The surface that this nanobody covered on its target, a 4a-hydroxytetrahydrobiopterin dehydratase from the Parcubacteria group, consisted of two helical stretches and the loop at the end of the chain. It mixed charged side chains, mostly acidic, with hydrophobic ones. All structures and all changes in binding described here were computed, and none was checked by experiment.

Target sequence: MSLLNQDEIKNKLKDLPGWQQDEQFLRKEFVFPTFTDAMVFVNEVAQLAEDMNHHPDIEIHHNTVKLSTTTYDLMGVTDKDIEIVKKAQDIEKSIFGDLGRG

Starting nanobody: DVQLVESGGGVVQPGGSLRLSCVASGYSLSRFDVGWYRQAPGKEREKVAHIVSSGYTRYADSAKGRFTISRDESKNTVYLQMNSLRPEDTAAYYCRAYHFALEVDYWGQGTLVTVSS

This is the structural model for those sequences.
């Protein structure tokens, strides 16, 4: 597990809309219709984090959730952070995306 | 690994009810997101309902108010209670279990529901 350089990060984020690099963190804000929906998302991300043994910072402001991920031991972005980003986006799409085109 | 077996399909009159079961073996469904899908002849497969590991449920517009998805952890089973059935509900119904961290995707073989007079 090693730090990704800026070109690698840019390439890995090209298909992941709304994710931005802020120093050593990858961050995205998620907005939900209700507080209950936000908490459903948070709980699914928490389960993902436990299963991966890699934990983002999670901020909850009513119906808005901000995820921030980094590899603290290396003070930067690794493939583990990209994995969290990708799977969190998959969770949002799967749970709150359009039904019927599944 | 995980094996999903659907049951409870059959022939029923319009307005009737059926309860589909999806029983898992080999692994606990407690950490899986589970959905029911259906496919009528000549149509695309569509998600009807799902239940996430935390218990949150969602339904397609066509199913709201008539169908209920639920989980019985002690039996490792997910149910779809279908009430007020209509001919348009005629389809093969499939159970799907997905685990986001492991990225594993399991499907059952399906159970046939026919709603006709």
């Amino acid at each position: 597990m090693s730090l990704l350089n800026q070109d690698e990060i840019k390439n890995k984020l090209k298909d992941l809309p709304g994710w931005q690099q802020d120093e050593q963190f990858l961050r995205k804000e998620f907005v939900f219709p209700t507080f209950t929906d936000a908490m459903v998302f948070v709980n699914e991300v928490a389960q993902l984090a436990e299963d991966m043994n890699h934990h983002p910072d999670i901020e909850i402001h009513h119906n808005t959730v901000k995820l921030s991920t980094t590899t603290y031991d290396l003070m930067g972005v690794t493939d583990k952070d990209i994995e969290i980003v990708k799977k969190a986006q998959d969770i949002e799409k799967s749970i709150f995306g359009d039904l019927g085109r599944g | 690994d995980v094996q999903l077996v659907e049951s409870g399909g059959g022939v029923v009159q319009p307005g009737g009810s059926l309860r589909l079961s999806c029983v898992a073996s080999g692994y606990s469904l407690s950490r899986f997101d589970v959905g029911w899908y259906r496919q009528a002849p000549g149509k695309e497969r569509e998600k009807v309902a799902h239940i996430v590991s935390s218990g949150y449920t969602r339904y397609a517009d066509s199913a709201k108010g008539r169908f209920t998805i639920s989980r019985d952890e002690s039996k490792n089973t997910v149910y779809l209670q279908m009430n007020s059935l209509r001919p348009e509900d005629t389809a093969a119904y499939y159970c799907r279990a997905y685990h986001f961290a492991l990225e594993v995707d399991y499907w059952g073989q399906g159970t046939l529901v026919t709603v006709s007079s």

Residues are numbered sequentially along each chain, without an antibody numbering scheme. On the target, one helical stretch presented Val40, Glu44, Gln47 and Asp51, and the other Lys87, Asp90, Ile91, Ser94, Ile95 and Phe96. The binder met them with its three binding loops, CDR1, CDR2 and CDR3. Each step mutated the best design so far and was judged against it.

## Step 1: F100V

With F100V, in CDR3, predicted affinity decreased. The binder's Phe100 had rested against Asp90, Ile91 and Ser94 of the target, whereas the valine variant could not be placed reliably. Valine is short and branches near the backbone, so it probably could not cover the helix as the broad ring had.

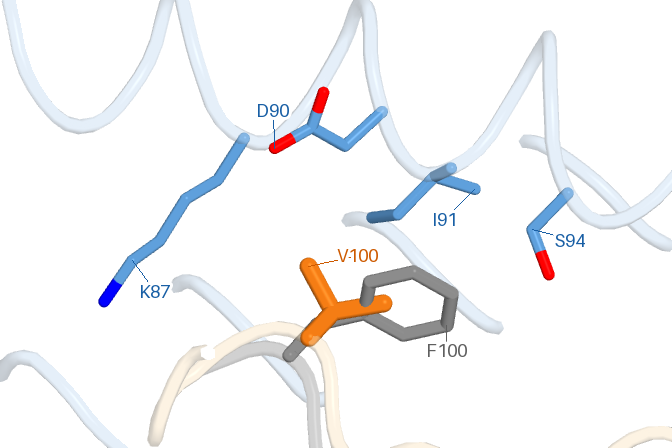
F100V beside target Lys87, Asp90, Ile91 and Ser94, with the old side chain in gray, the new one in orange and target residues in blue. These views use one predicted model apiece and draw its polar contacts as dashes; only those that persist from model to model count as bonds in the text.

## Step 2: F100L

F100L was predicted to destabilize the complex severely. No dependable binding geometry emerged to show whether leucine kept the ring's contacts with target Asp90, Ile91 and Ser94. Leucine is hydrophobic and larger than valine, yet fared worse, which suggested that shape mattered here beyond hydrophobic bulk.

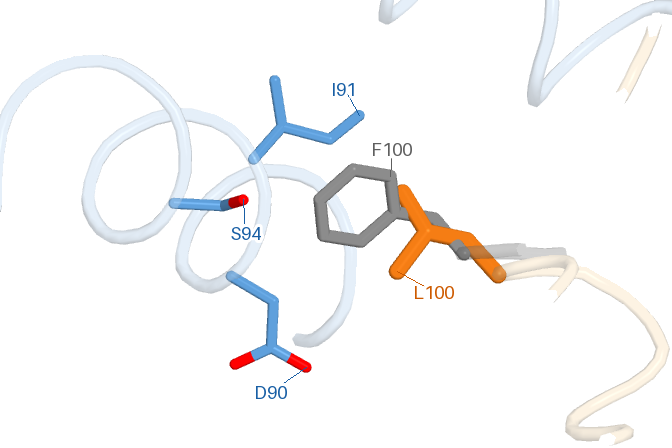
F100L with target Asp90, Ile91 and Ser94.

## Step 3: A101W

The CDR3 mutation A101W made the nanobody much less likely to bind, by the model. Its Ala101 had lain against target Asp51 and made a backbone hydrogen bond to target Lys87, placing it between the two helical stretches. With tryptophan the binder's position became uncertain, plausibly because the large indole ring had no room there.

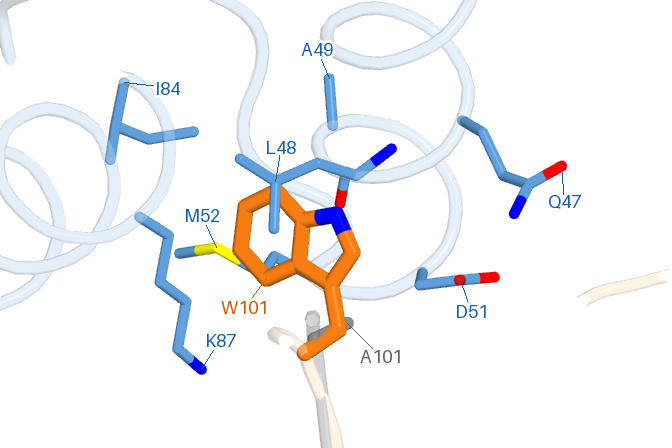
A101W laid onto the earlier design's pose, among target residues including Leu48, Asp51, Met52 and Lys87.

## Step 4: R31Q

The modelled interface deteriorated with R31Q, in CDR1. The binder's Arg31 had formed a salt bridge, a close pairing of opposite charges, with target Asp51. Glutamine can donate hydrogen bonds but has no charge, so losing that attraction was a likely cause, although the variant's placement was too uncertain to inspect.

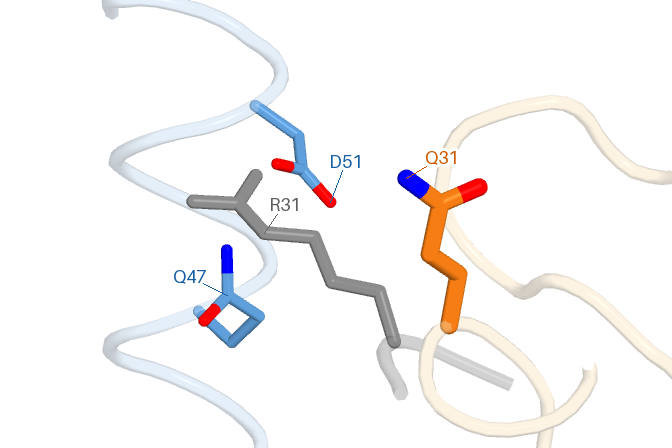
R31Q near target Gln47 and Asp51.

## Step 5: Y98K

With Y98K, in CDR3, predicted affinity increased, and this became the best design so far. The binder's Tyr98 had made no consistent contact with the target, but Lys98 formed a salt bridge with target Asp90. The binder's Glu103 also ceased to sit close to that like charge. Meanwhile, binder Arg58 lost its hydrogen bond to the backbone of target Gly97 and its contact with target Leu99. Better charge matching around Asp90 apparently outweighed those losses.

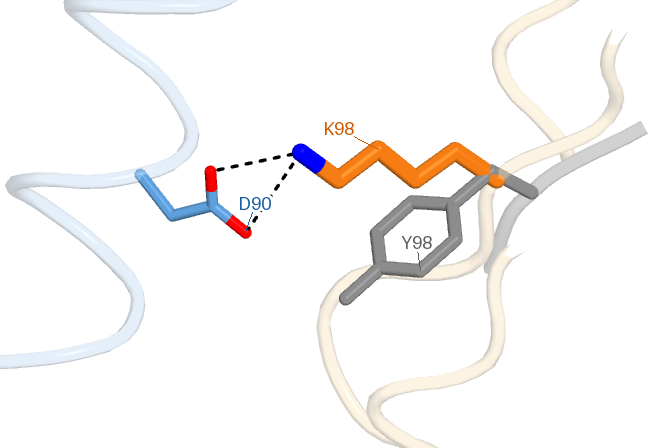
Y98K and target Asp90.

## Step 6: T57P

T57P, in CDR2, left predicted affinity about the same and was not kept. Neither threonine nor proline engaged the target steadily. Elsewhere, binder Tyr56 gained contact with target Thr36, and binder Lys98 a hydrogen bond to target Ser94, but the added contacts brought no clear advantage.

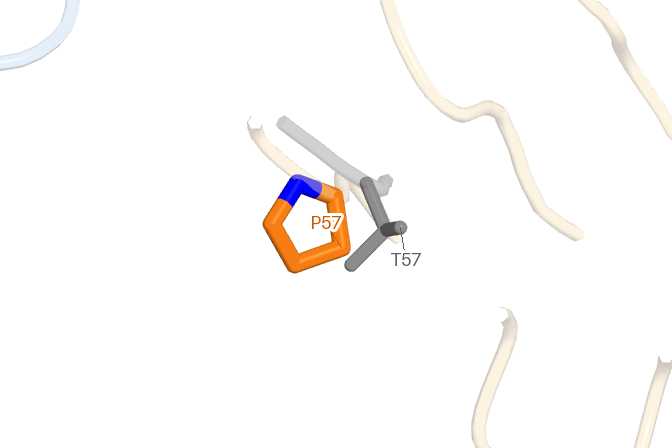
T57P, with no target residue near enough to be drawn.

## Step 7: F100P

The modelled interface deteriorated sharply with F100P. The ring that had covered target Asp90, Ile91 and Ser94 was gone, and the binder had no well-defined placement. Proline offers no aromatic face and restricts the backbone, so it may also have distorted CDR3.

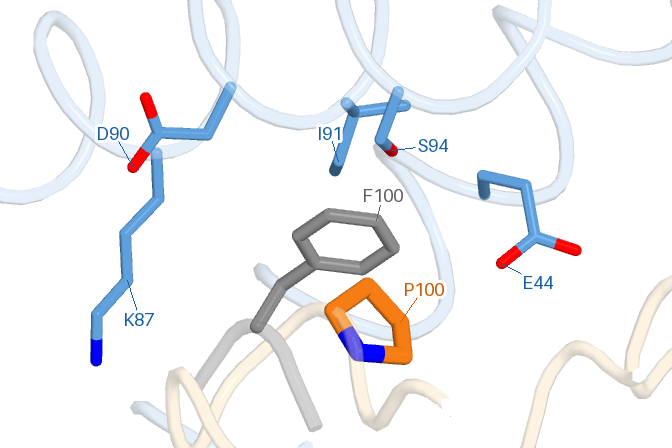
F100P with target Glu44, Lys87, Asp90, Ile91 and Ser94.

## Step 8: S28T

After S28T, in CDR1, the nanobody was about as likely to bind as before, by the model. Neither side chain had a lasting contact with the target, so threonine's extra methyl group presumably had little to act on. Serine stayed.

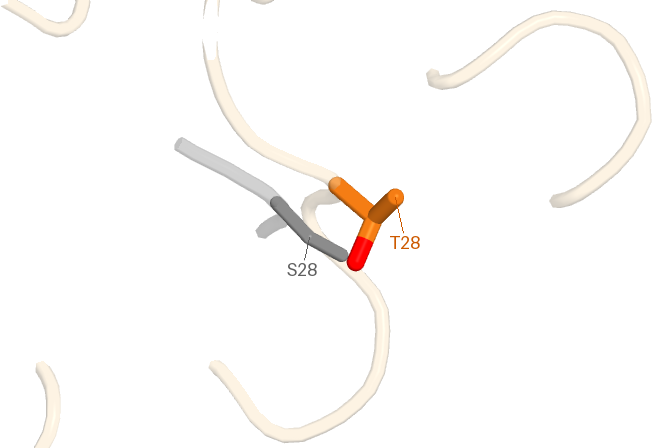
S28T, with no target residue within drawing distance.

## Step 9: A101S

A101S had no clear effect on the predicted stability of the complex and was set aside. Serine preserved alanine's contact with target Asp51 and the backbone hydrogen bond to target Lys87, and added a hydrogen bond to Asp51. A small side chain evidently fitted, but the new bond may only have repaid the cost of stripping water from the polar groups.

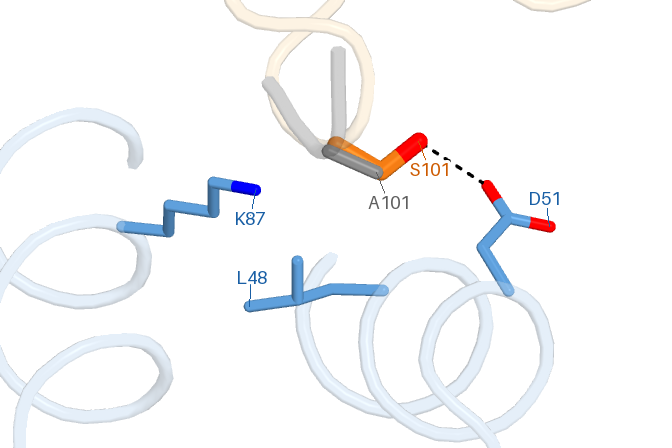
A101S beside target Leu48, Asp51 and Lys87.

## Step 10: A101R

Predicted affinity decreased steeply with A101R. Alanine had fitted next to target Asp51 and Lys87, while the arginine variant yielded no trustworthy arrangement. Arginine could in principle pair with the aspartate, but might also be repelled by the lysine. Taken with the tryptophan and serine results, a limit on size was the simplest reading.

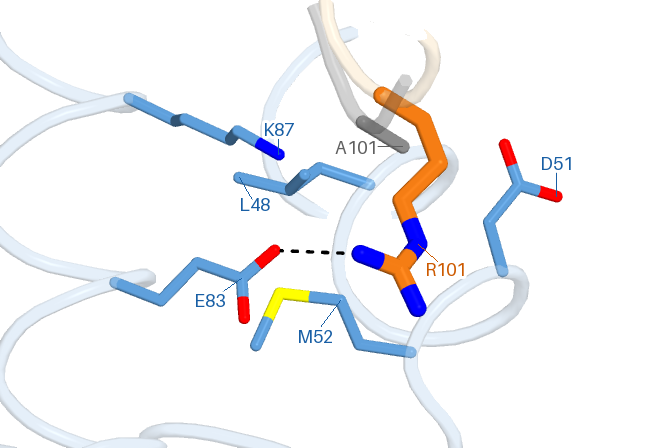
A101R among target Leu48, Asp51, Met52, Glu83 and Lys87.

## Step 11: F100E

By the model, F100E made binding far less likely. Phenylalanine's contacts with target Asp90, Ile91 and Ser94 gave way to a poorly defined complex. In the old geometry, glutamate would have put a negative charge beside both an aspartate and a hydrophobic isoleucine, probably adding repulsion to the loss of the ring.

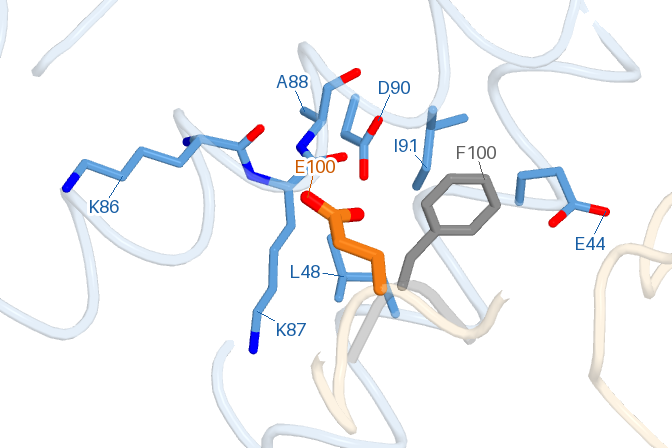
F100E superimposed on the earlier design's pose, near target residues including Lys87, Asp90 and Ile91.

## Step 12: V52D

V52D, in CDR2, was predicted to destabilize the complex greatly. The binder's Val52 had made hydrophobic contact with target Ile95, and the aspartate variant could not be positioned with confidence. Burying a carboxylate against a hydrocarbon side chain is costly, and nearby target Glu44 may have repelled it as well.

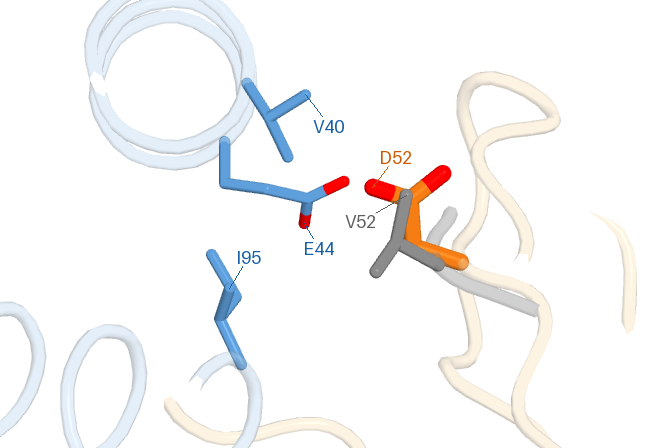
V52D overlaid on the earlier design's pose, with target Val40, Glu44 and Ile95.

## Step 13: H99N

The modelled interface neither improved nor deteriorated appreciably with H99N, in CDR3. The binder's His99 had only grazed target Asp51, and asparagine made no persistent contact. That marginal touch seemed to be worth little, and the mutation was not carried forward.

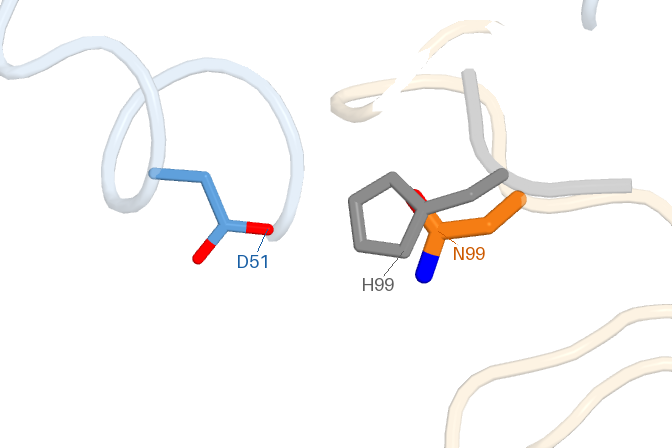
H99N near target Asp51.

## Step 14: R31E

R31E decreased predicted affinity. The salt bridge to target Asp51 disappeared, and glutamate found no steady partner in its place. A neutral and an acidic replacement had now both fallen short, supporting the inference that a positive charge suited this position.

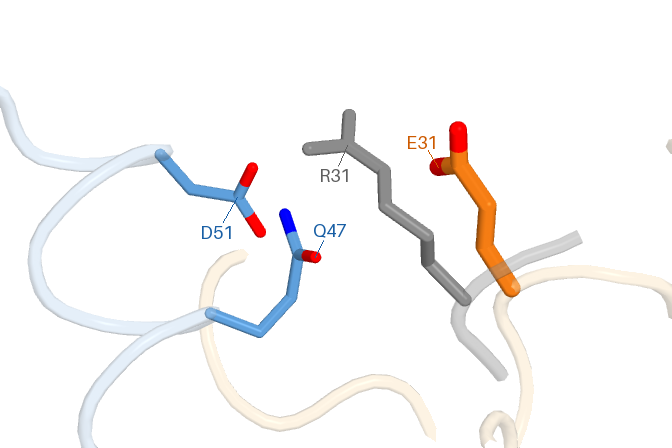
R31E with target Gln47 and Asp51.

## Step 15: E103Y

The CDR3 mutation E103Y was predicted to destabilize the complex. Tyrosine leaned on target Lys87 just as glutamate had, so the contacts did not explain the difference.

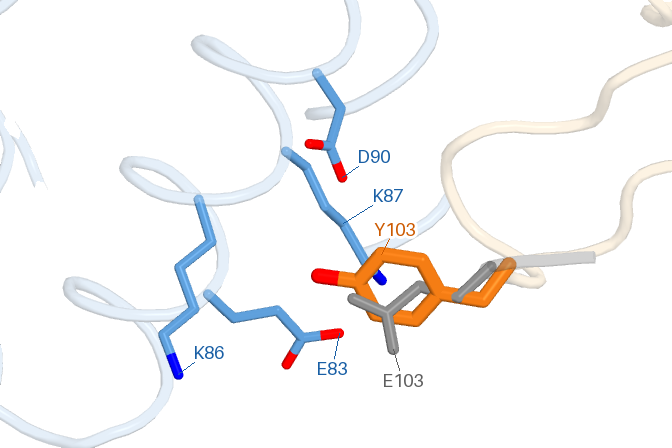
E103Y beside target Glu83, Lys86, Lys87 and Asp90.

## Step 16: F100H

With F100H the nanobody was less likely to bind, by the model. Histidine stayed against target Asp90 and Ile91 and added a hydrogen bond to Asp90, but lost phenylalanine's contact with target Ser94. Unlike valine, leucine, proline and glutamate, it gave a well-defined complex. A flat ring may therefore have helped seat the loop, with the larger, less polar phenylalanine fitting better.

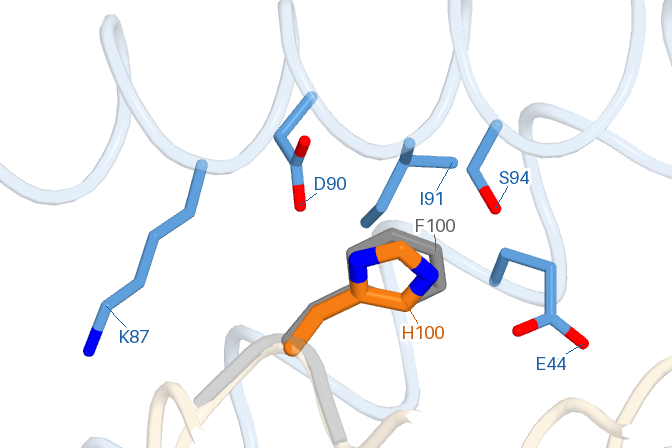
F100H among target Glu44, Lys87, Asp90, Ile91 and Ser94.

## Step 17: E103S

E103S was predicted to stabilize the complex, and it joined Y98K in the best design so far. Glutamate had rested against target Lys87, whereas serine scarcely reached it, so no new contact accounted for the gain. Removing a negative charge near an acidic surface may have helped, but tyrosine had done that too and fared worse. Small size was therefore a plausible part of the explanation.

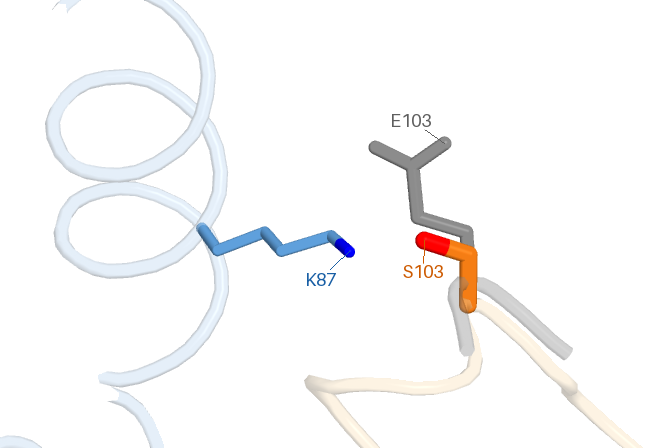
E103S and target Lys87.

## Step 18: D33L

The modelled interface improved greatly with D33L, in CDR1, and the mutation was kept. The binder's Asp33 had sat close to target Glu44, one negative charge near another. Leucine instead nestled against target Ser94 and Ile95. Other binder residues gained contacts too: Arg31 hydrogen-bonded to target Gln47, His50 hydrogen-bonded to the backbone of target Ile95, and Tyr56 settled against that same isoleucine.

The mutation probably both relieved repulsion and extended the hydrophobic cover around Ile95, though this one substitution could not separate the two effects.

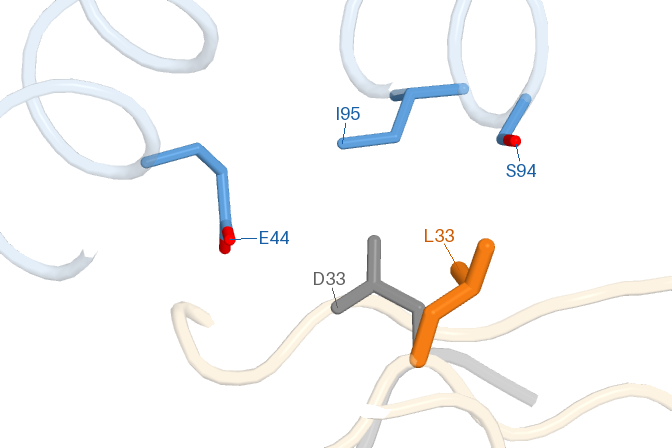
D33L with target Glu44, Ser94 and Ile95.

## Step 19: S54G

Predicted affinity was essentially unchanged by S54G, in CDR2, and serine was retained. The binder's Ser54 had brushed target Val40, and glycine touched target Glu44 just as lightly. The side chain appeared to contribute little.

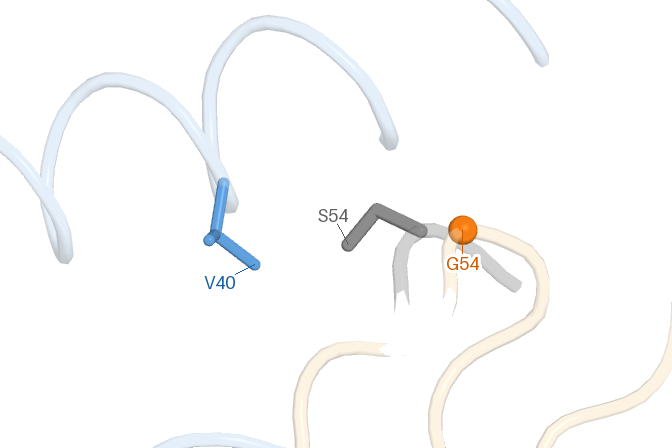
S54G near target Val40.

## What the target wants from a binder

The best design overall was D33L+Y98K+E103S, with a confidently modelled interface and a predicted affinity far above that of the starting nanobody.

Final nanobody: DVQLVESGGGVVQPGGSLRLSCVASGYSLSRFLVGWYRQAPGKEREKVAHIVSSGYTRYADSAKGRFTISRDESKNTVYLQMNSLRPEDTAAYYCRAKHFALSVDYWGQGTLVTVSS

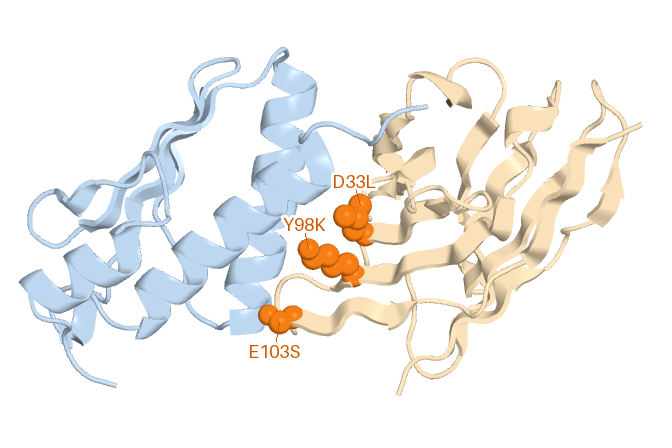
The whole final complex, with the target in pale blue, the binder in pale orange and the side chains changed by D33L+Y98K+E103S as orange spheres.

The predictions favored hydrophobic cover for target Ile91, Ile95 and Phe96. In the final binder, Leu33, Val52, Tyr56 and Phe100 converged on target Ile95, with Tyr56 also reaching target Val40 and Phe96, and Phe100 reaching target Ile91. Phenylalanine outperformed every replacement tried at position 100, and aliphatic side chains were strongly preferred to aspartate at 33 and 52.

Around that patch, the predictions favored positive charges facing the target's acids: binder Arg31 with target Asp51, and binder Lys98 with target Asp90. They also favored small side chains near target Lys87, namely alanine or serine at binder position 101 and serine at 103. Binder Ser53 hydrogen-bonded to target Glu44 and Gln47, and binder Lys47, His50 and Arg58 to the target backbone from Ser94 to Gly97. Like Tyr56, these binder residues were never mutated, so their importance was inferred from contacts alone.

The choices to avoid in the binder, by the model, were acidic residues at 31, 33, 52 or 100, loss of the positive charge at 31 or the phenyl ring at 100, and bulky replacements at 101 or 103. The mutations tried at 28, 54, 57 and 99, where the binder hardly met the target, made little predicted difference.